User: The target is an Ig-like domain-containing protein from Streptomyces: MVCTGQQTQTYAPPLGPLPKPTVVSLDEDLTCVGGPFLTGHGTGTFIQQSSCLLPPPESTVLPLYSITYQWSNGQHSTITYTVTAVVQAGNQNVVTATGTVTSGYAQGSVVERQVTTLDLDVLSCLASNVDEQNGSEILTLLL
The starting design is a 65-residue minibinder: QPDSPYSYVSREELEAFAAEMAVKAKNPKLAAEIVDLLFIKKEKYGGIFLKKSDLEIIRDYLREN
How does it sit on the target?

Expert: All structures and binding changes here are computational predictions, unconfirmed by measurement. Binder helix 2 lays L30, E33, I34, L37, I40 and K41 across two target loops, P17 to P19 and L53 to P55. Binder K44 forms a salt bridge with target E58, while Y45 and F49 reach target V86 and Q88, respectively. In binder helix 3, D54, I57, I58 and Y61 cover the target's helical V122, L123 and L126.

User: What does K41F do in helix 2, where the lysine rests against target P55?

Expert: Predicted affinity falls, so the starting design remains the baseline. The phenylalanine still meets target P55, but binder L30 loses target L18, while contacts appear with target N93 and the L126 backbone. The bulky ring may disturb the helix's seating.

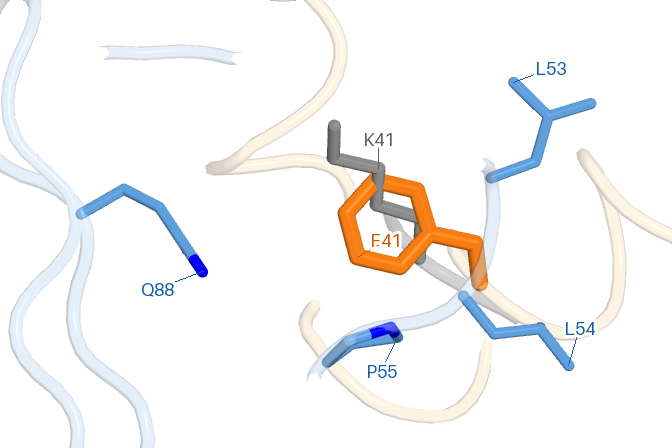
K41F beside target L53, L54 and P55, with the old side chain gray, the new one orange and target residues blue. Each close-up shows one of several predicted models, with close polar atoms joined by dashes; the discussion ignores those that don't recur across predictions.

User: And L37A/K41M? Besides that lysine, it replaces a helix 2 leucine touching target L18, P19 and L54.

Expert: This variant is predicted to bind far worse and cannot be placed reliably. Alanine probably leaves a gap between the target loops, though methionine may share the blame.

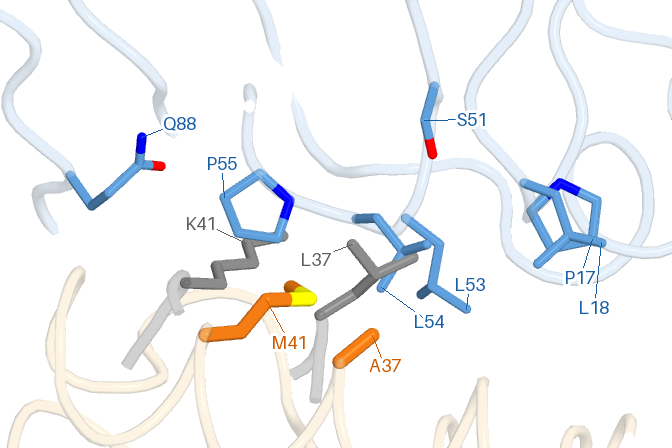
L37A/K41M near target L18, L53, L54 and P55.

User: What about L30E, at a helix 2 contact with target L18?

Expert: The calculation strongly disfavors it. The glutamate finds no lasting partner, and the binder shifts. A charge likely suits this hydrophobic spot poorly.

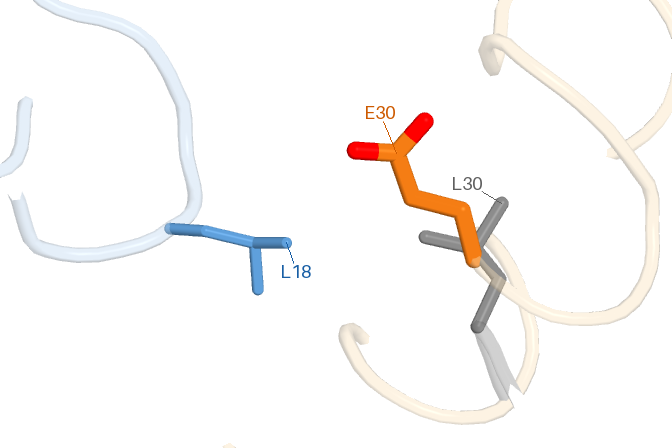
L30E next to target L18.

User: K41E/D54P changes the residues against target P55 and V122. How does it fare?

Expert: It is much less likely to bind, by the model, and has no dependable placement. Proline lacks a backbone amide hydrogen and could distort helix 3, but its effect cannot be separated from the charge reversal.

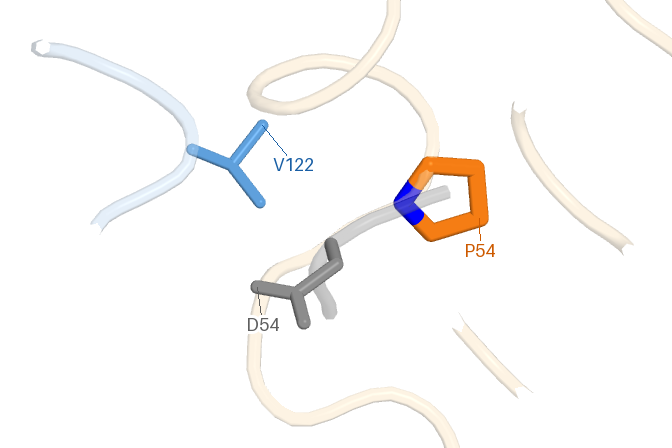
D54P by target V122, with the variant overlaid on the baseline pose.

User: How about L37R/Y45P? The leucine spans both target loops, and the helix 2 tyrosine touches target P55 and V86.

Expert: Predicted affinity falls sharply, leaving the arrangement uncertain. A charge among hydrophobic residues and a proline in a helix are both plausible causes.

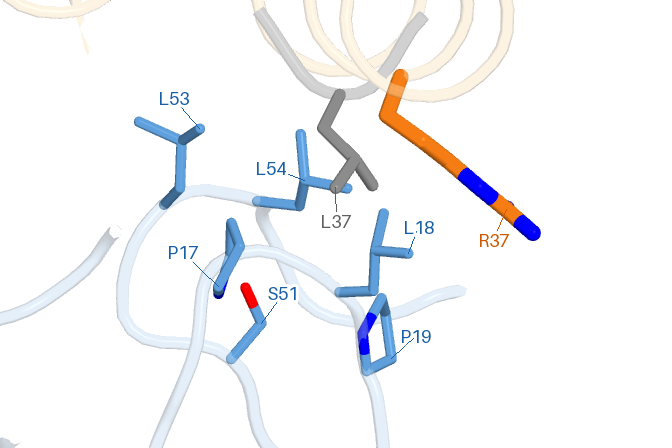
L37R among target L18, P19, L53 and L54.

User: What of I48T/Y61F? The loop isoleucine grazes target Q88, and the helix 3 tyrosine lies against target L126.

Expert: This is a better predicted binder and becomes the baseline. Both new residues keep those contacts, and binder Y45 takes over target Q88 from F49. Dropping the ring's hydroxyl may suit the neighboring leucine, or threonine may suit the loop; neither substitution is tested alone.

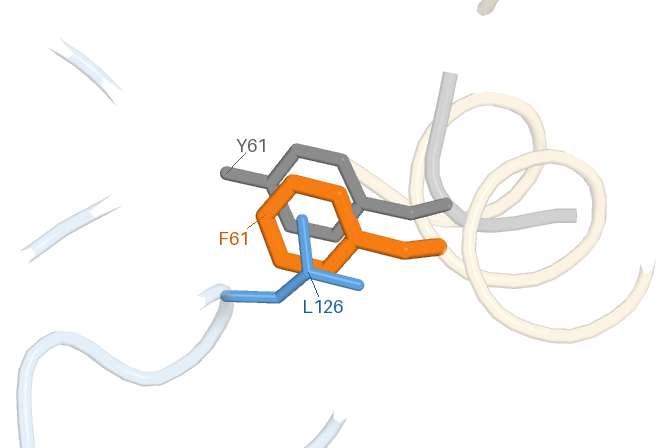
Y61F beside target L126.

User: Binder Y45 now touches target P55 and V86 to Q88, while D54 meets target V122. What does Y45R/D54Y do?

Expert: It is predicted to bind worse. The new tyrosine keeps target V122 and hydrogen-bonds to target D119, but the arginine makes no consistent contact. The lost packing at binder position 45 probably outweighs the gain.

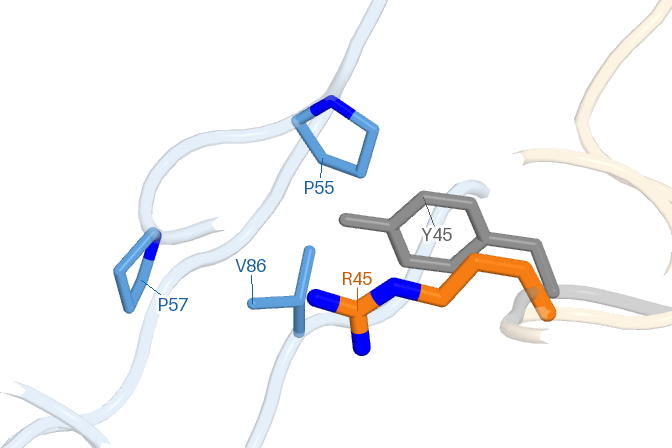
Y45R near target P55, P57 and V86, with the old binder overlaid on the new pose.

User: And I34V/D54A, where the helix 2 isoleucine touches target P17 and the aspartate target V122?

Expert: It is a far poorer predicted binder. The valine meets target L53 instead, and the alanine only brushes target V122. Shortening both side chains may loosen both helices' fit.

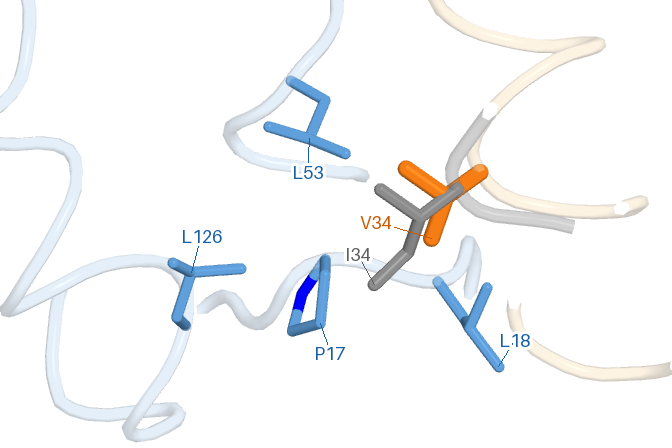
I34V with target P17, L18, L53 and L126.

User: Y8Q/T48H alters two loop residues that skim target G90 and Q88, respectively. What happens?

Expert: Predicted affinity is about the same, so the baseline stays. The glutamine has no regular contact, the histidine leans on target G90, and binder K41 picks up target L54. These peripheral changes may cancel out.

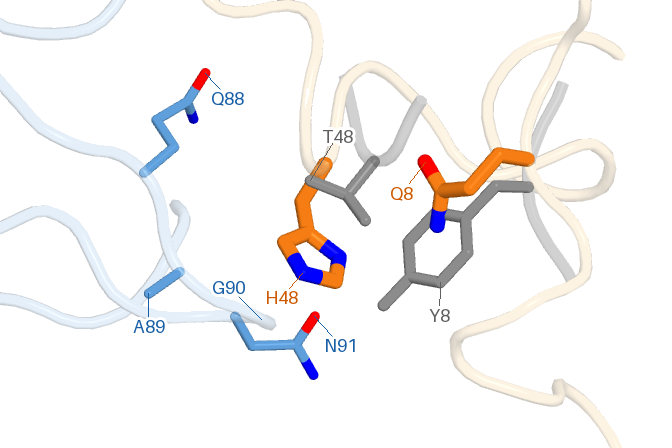
Y8Q/T48H near target Q88 to N91.

User: What about K41S/Y45F? In this baseline the lysine hydrogen-bonds to the backbone of target L53, and the tyrosine covers target P55 and V86 to Q88.

Expert: The calculation has no clear preference, and neither substitution is kept. Serine preserves the hydrogen bond and phenylalanine the packing, suggesting that the lysine's charge and the tyrosine's hydroxyl are dispensable.

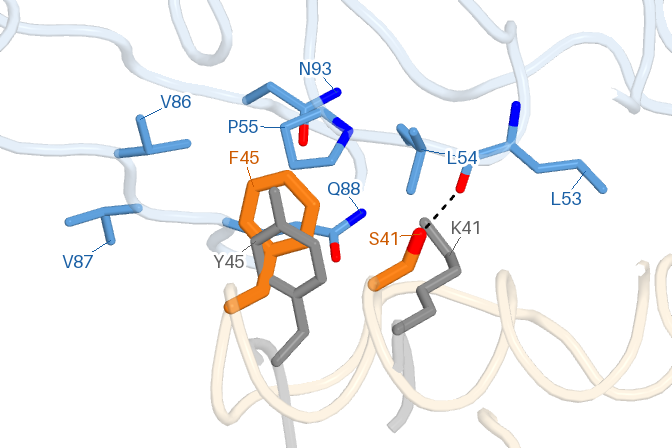
K41S/Y45F beside target L53, P55 and V86 to Q88.

User: How does E33V do, where the helix 2 glutamate lies along target L18?

Expert: It is less likely to bind, by the model. Valine retains target L18, but binder L37 loses it. The contacts explain little here; valine's lower helix propensity may contribute.

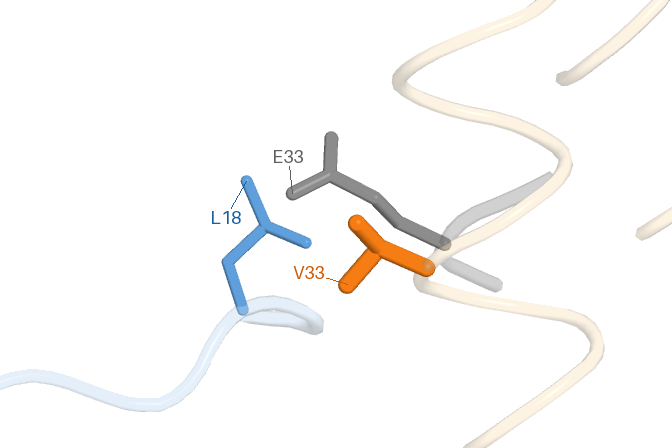
E33V alongside target L18.

User: And L30G/F61L, at the contacts with target L18 and L126?

Expert: Predicted affinity falls steeply, with no trustworthy binding arrangement. Glycine removes a side chain and can destabilize a helix, while leucine offers less surface than the ring. Either could matter.

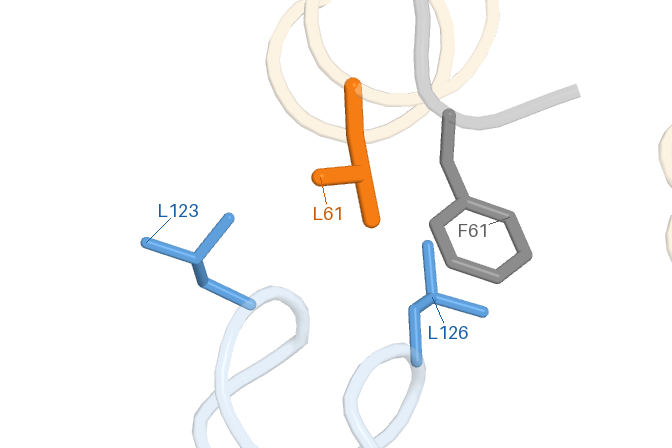
F61L near target L123 and L126.

User: Y45T/F61M replaces the ring over target P55 and V86 to Q88, and the ring on target L126. What follows?

Expert: The variant is heavily disfavored by the calculation, and its position is unresolved. Threonine may be too short and polar for its patch, and flexible methionine may be a poor stand-in for a flat ring.

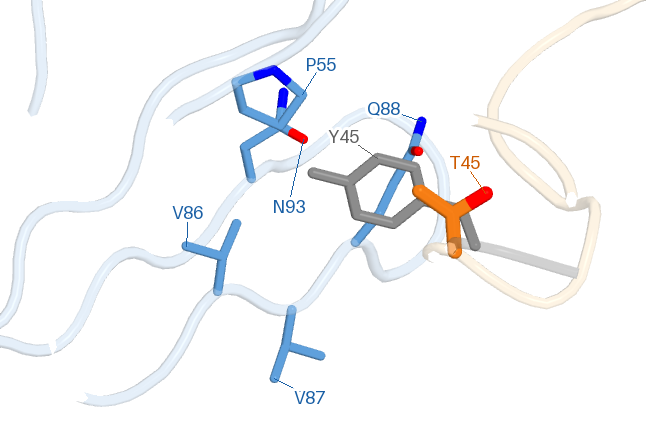
Y45T near target P55 and V86 to Q88, with the variant superimposed on the baseline pose.

User: What about L37V/L50M? Binder L37 touches target L18, P19 and L54, while L50, in a loop, has no persistent target contact.

Expert: Predicted affinity rises, and both substitutions join the baseline. Valine sits against target P19, L53 and L54, and methionine stays off the interface. Binder L30 loses target L18, and binder K44 its salt bridge to target E58. Valine may fit more snugly between the loops, though an indirect effect of methionine is possible.

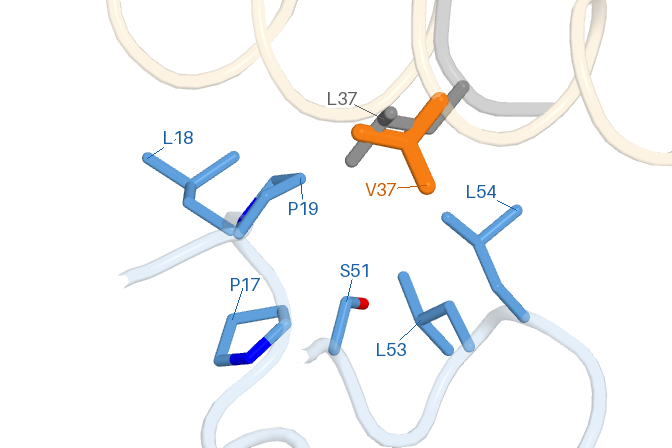
L37V amid target P17 to P19, L53 and L54.

User: And Y45L alone? The tyrosine now contacts target P55 and V86.

Expert: It is favored by the calculation and carried forward. Leucine rests against target Q88 instead, so added contact does not explain the gain. A sizable, helix-friendly hydrophobic residue may be what counts, consistent with the variants carrying phenylalanine, proline, arginine or threonine here.

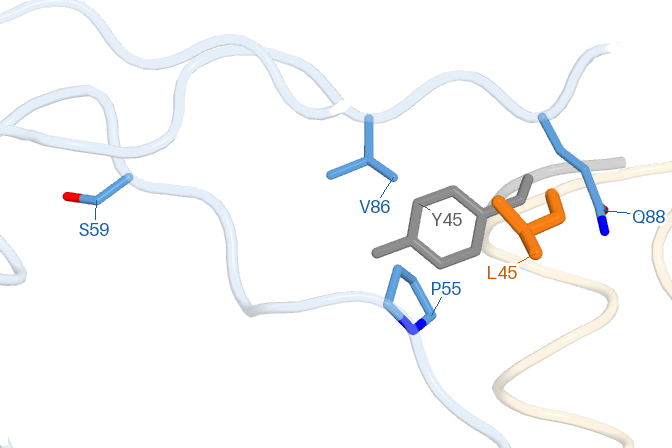
Y45L with target P55, V86 and Q88.

User: What does K42Y do, at a helix 2 position that does not engage the target?

Expert: Predicted binding is essentially unchanged, as is the baseline. The tyrosine also finds no partner, which probably explains the indifference.

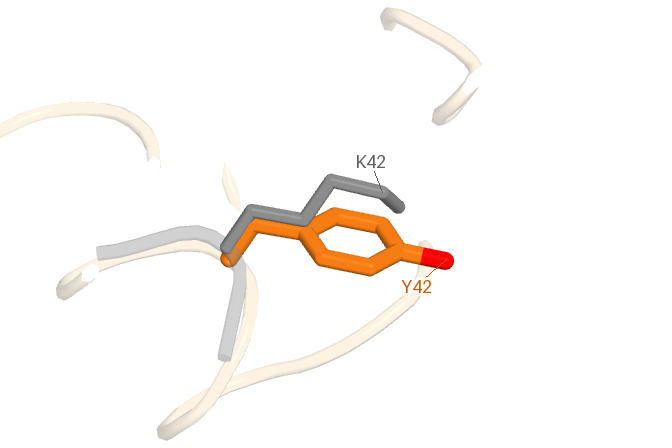
K42Y, with no target residue near enough to draw.

User: How about A22K/I57L? The helix 1 alanine is off the interface, and the helix 3 isoleucine meets target V122 and L123.

Expert: It is about as likely to bind, by the model, and is not adopted. The lysine stays uninvolved and the leucine keeps both contacts, so an equally large hydrophobic residue seems acceptable.

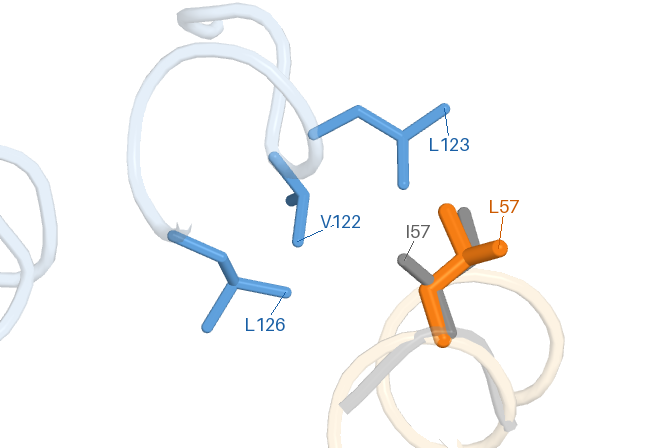
I57L by target V122, L123 and L126.

User: And L38Q/I57V, changing that same isoleucine and a helix 2 leucine that lightly touches target L53?

Expert: It is predicted to bind much worse. Both positions keep their contacts, but binder K41 loses its hydrogen bond to target L53, while binder K51 gains a salt bridge with target D119. Glutamine may weaken the binder's own packing, or valine may underfill its site.

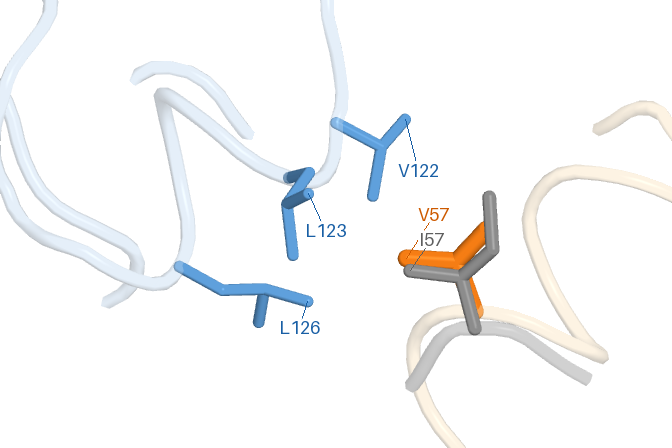
I57V facing target V122, L123 and L126.

User: What of I40F/F61L? The helix 2 isoleucine contacts target L54, and the phenylalanine target L126.

Expert: Predicted affinity falls a long way, and no reliable complex emerges. The new ring may crowd target L54. Every variant removing the ring at binder position 61 fares similarly, suggesting that it matters, though each carries another substitution.

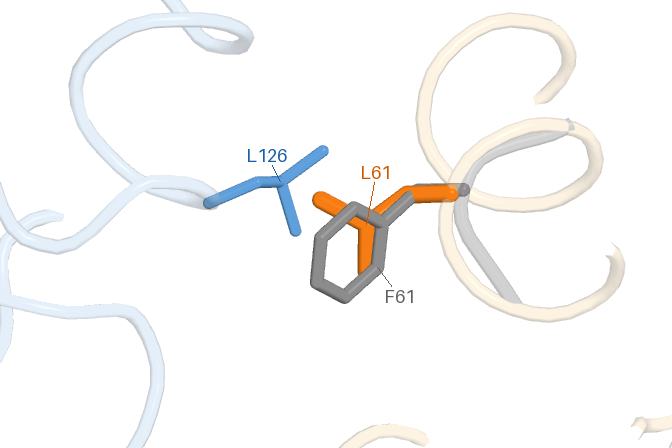
F61L beside target L126, with the variant placed on the baseline pose.

User: Which design is best overall?

Expert: The one carrying L37V/Y45L/I48T/L50M/Y61F, a far better predicted binder than the start, with a confidently modelled interface: QPDSPYSYVSREELEAFAAEMAVKAKNPKLAAEIVDVLFIKKEKLGGTFMKKSDLEIIRDFLREN

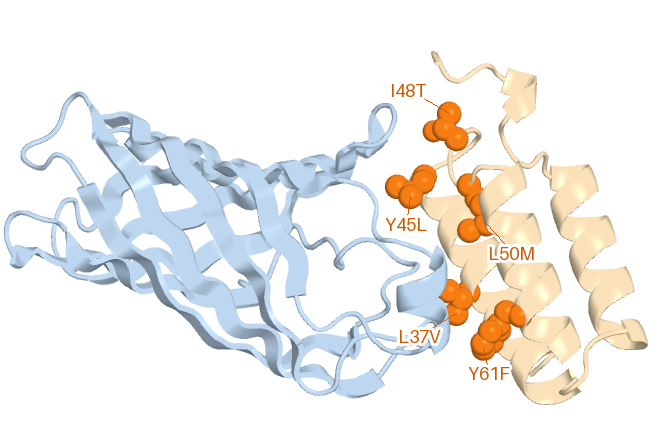
The final complex, with the target pale blue, the binder pale orange and side chains that differ from the start as orange spheres.

User: So what does this target want from a binder?

Expert: The predictions favor well-fitted hydrophobic side chains on two helices. In helix 2, E33, I34, V37 and I40 cover the target's leucine- and proline-rich loops, and K44 leans on target P55. Binder position 41 suits lysine or serine, hydrogen-bonded to the backbone of target L53, and position 45 suits leucine against target Q88. In helix 3, D54, I57, I58 and F61 cover target V122, L123 and L126, with isoleucine or leucine accepted at 57 and an aromatic ring apparently preferred at 61.

The predictions disfavor L30E, E33V and K41F individually. Paired substitutions argue, less directly, against proline or glycine in these helices, arginine at 37 or 45, alanine at 37, and shrinking 34, 54 or 57. A new hydrogen bond or salt bridge to target D119 does not appear to make up for a poorer fit at the hydrophobic patches.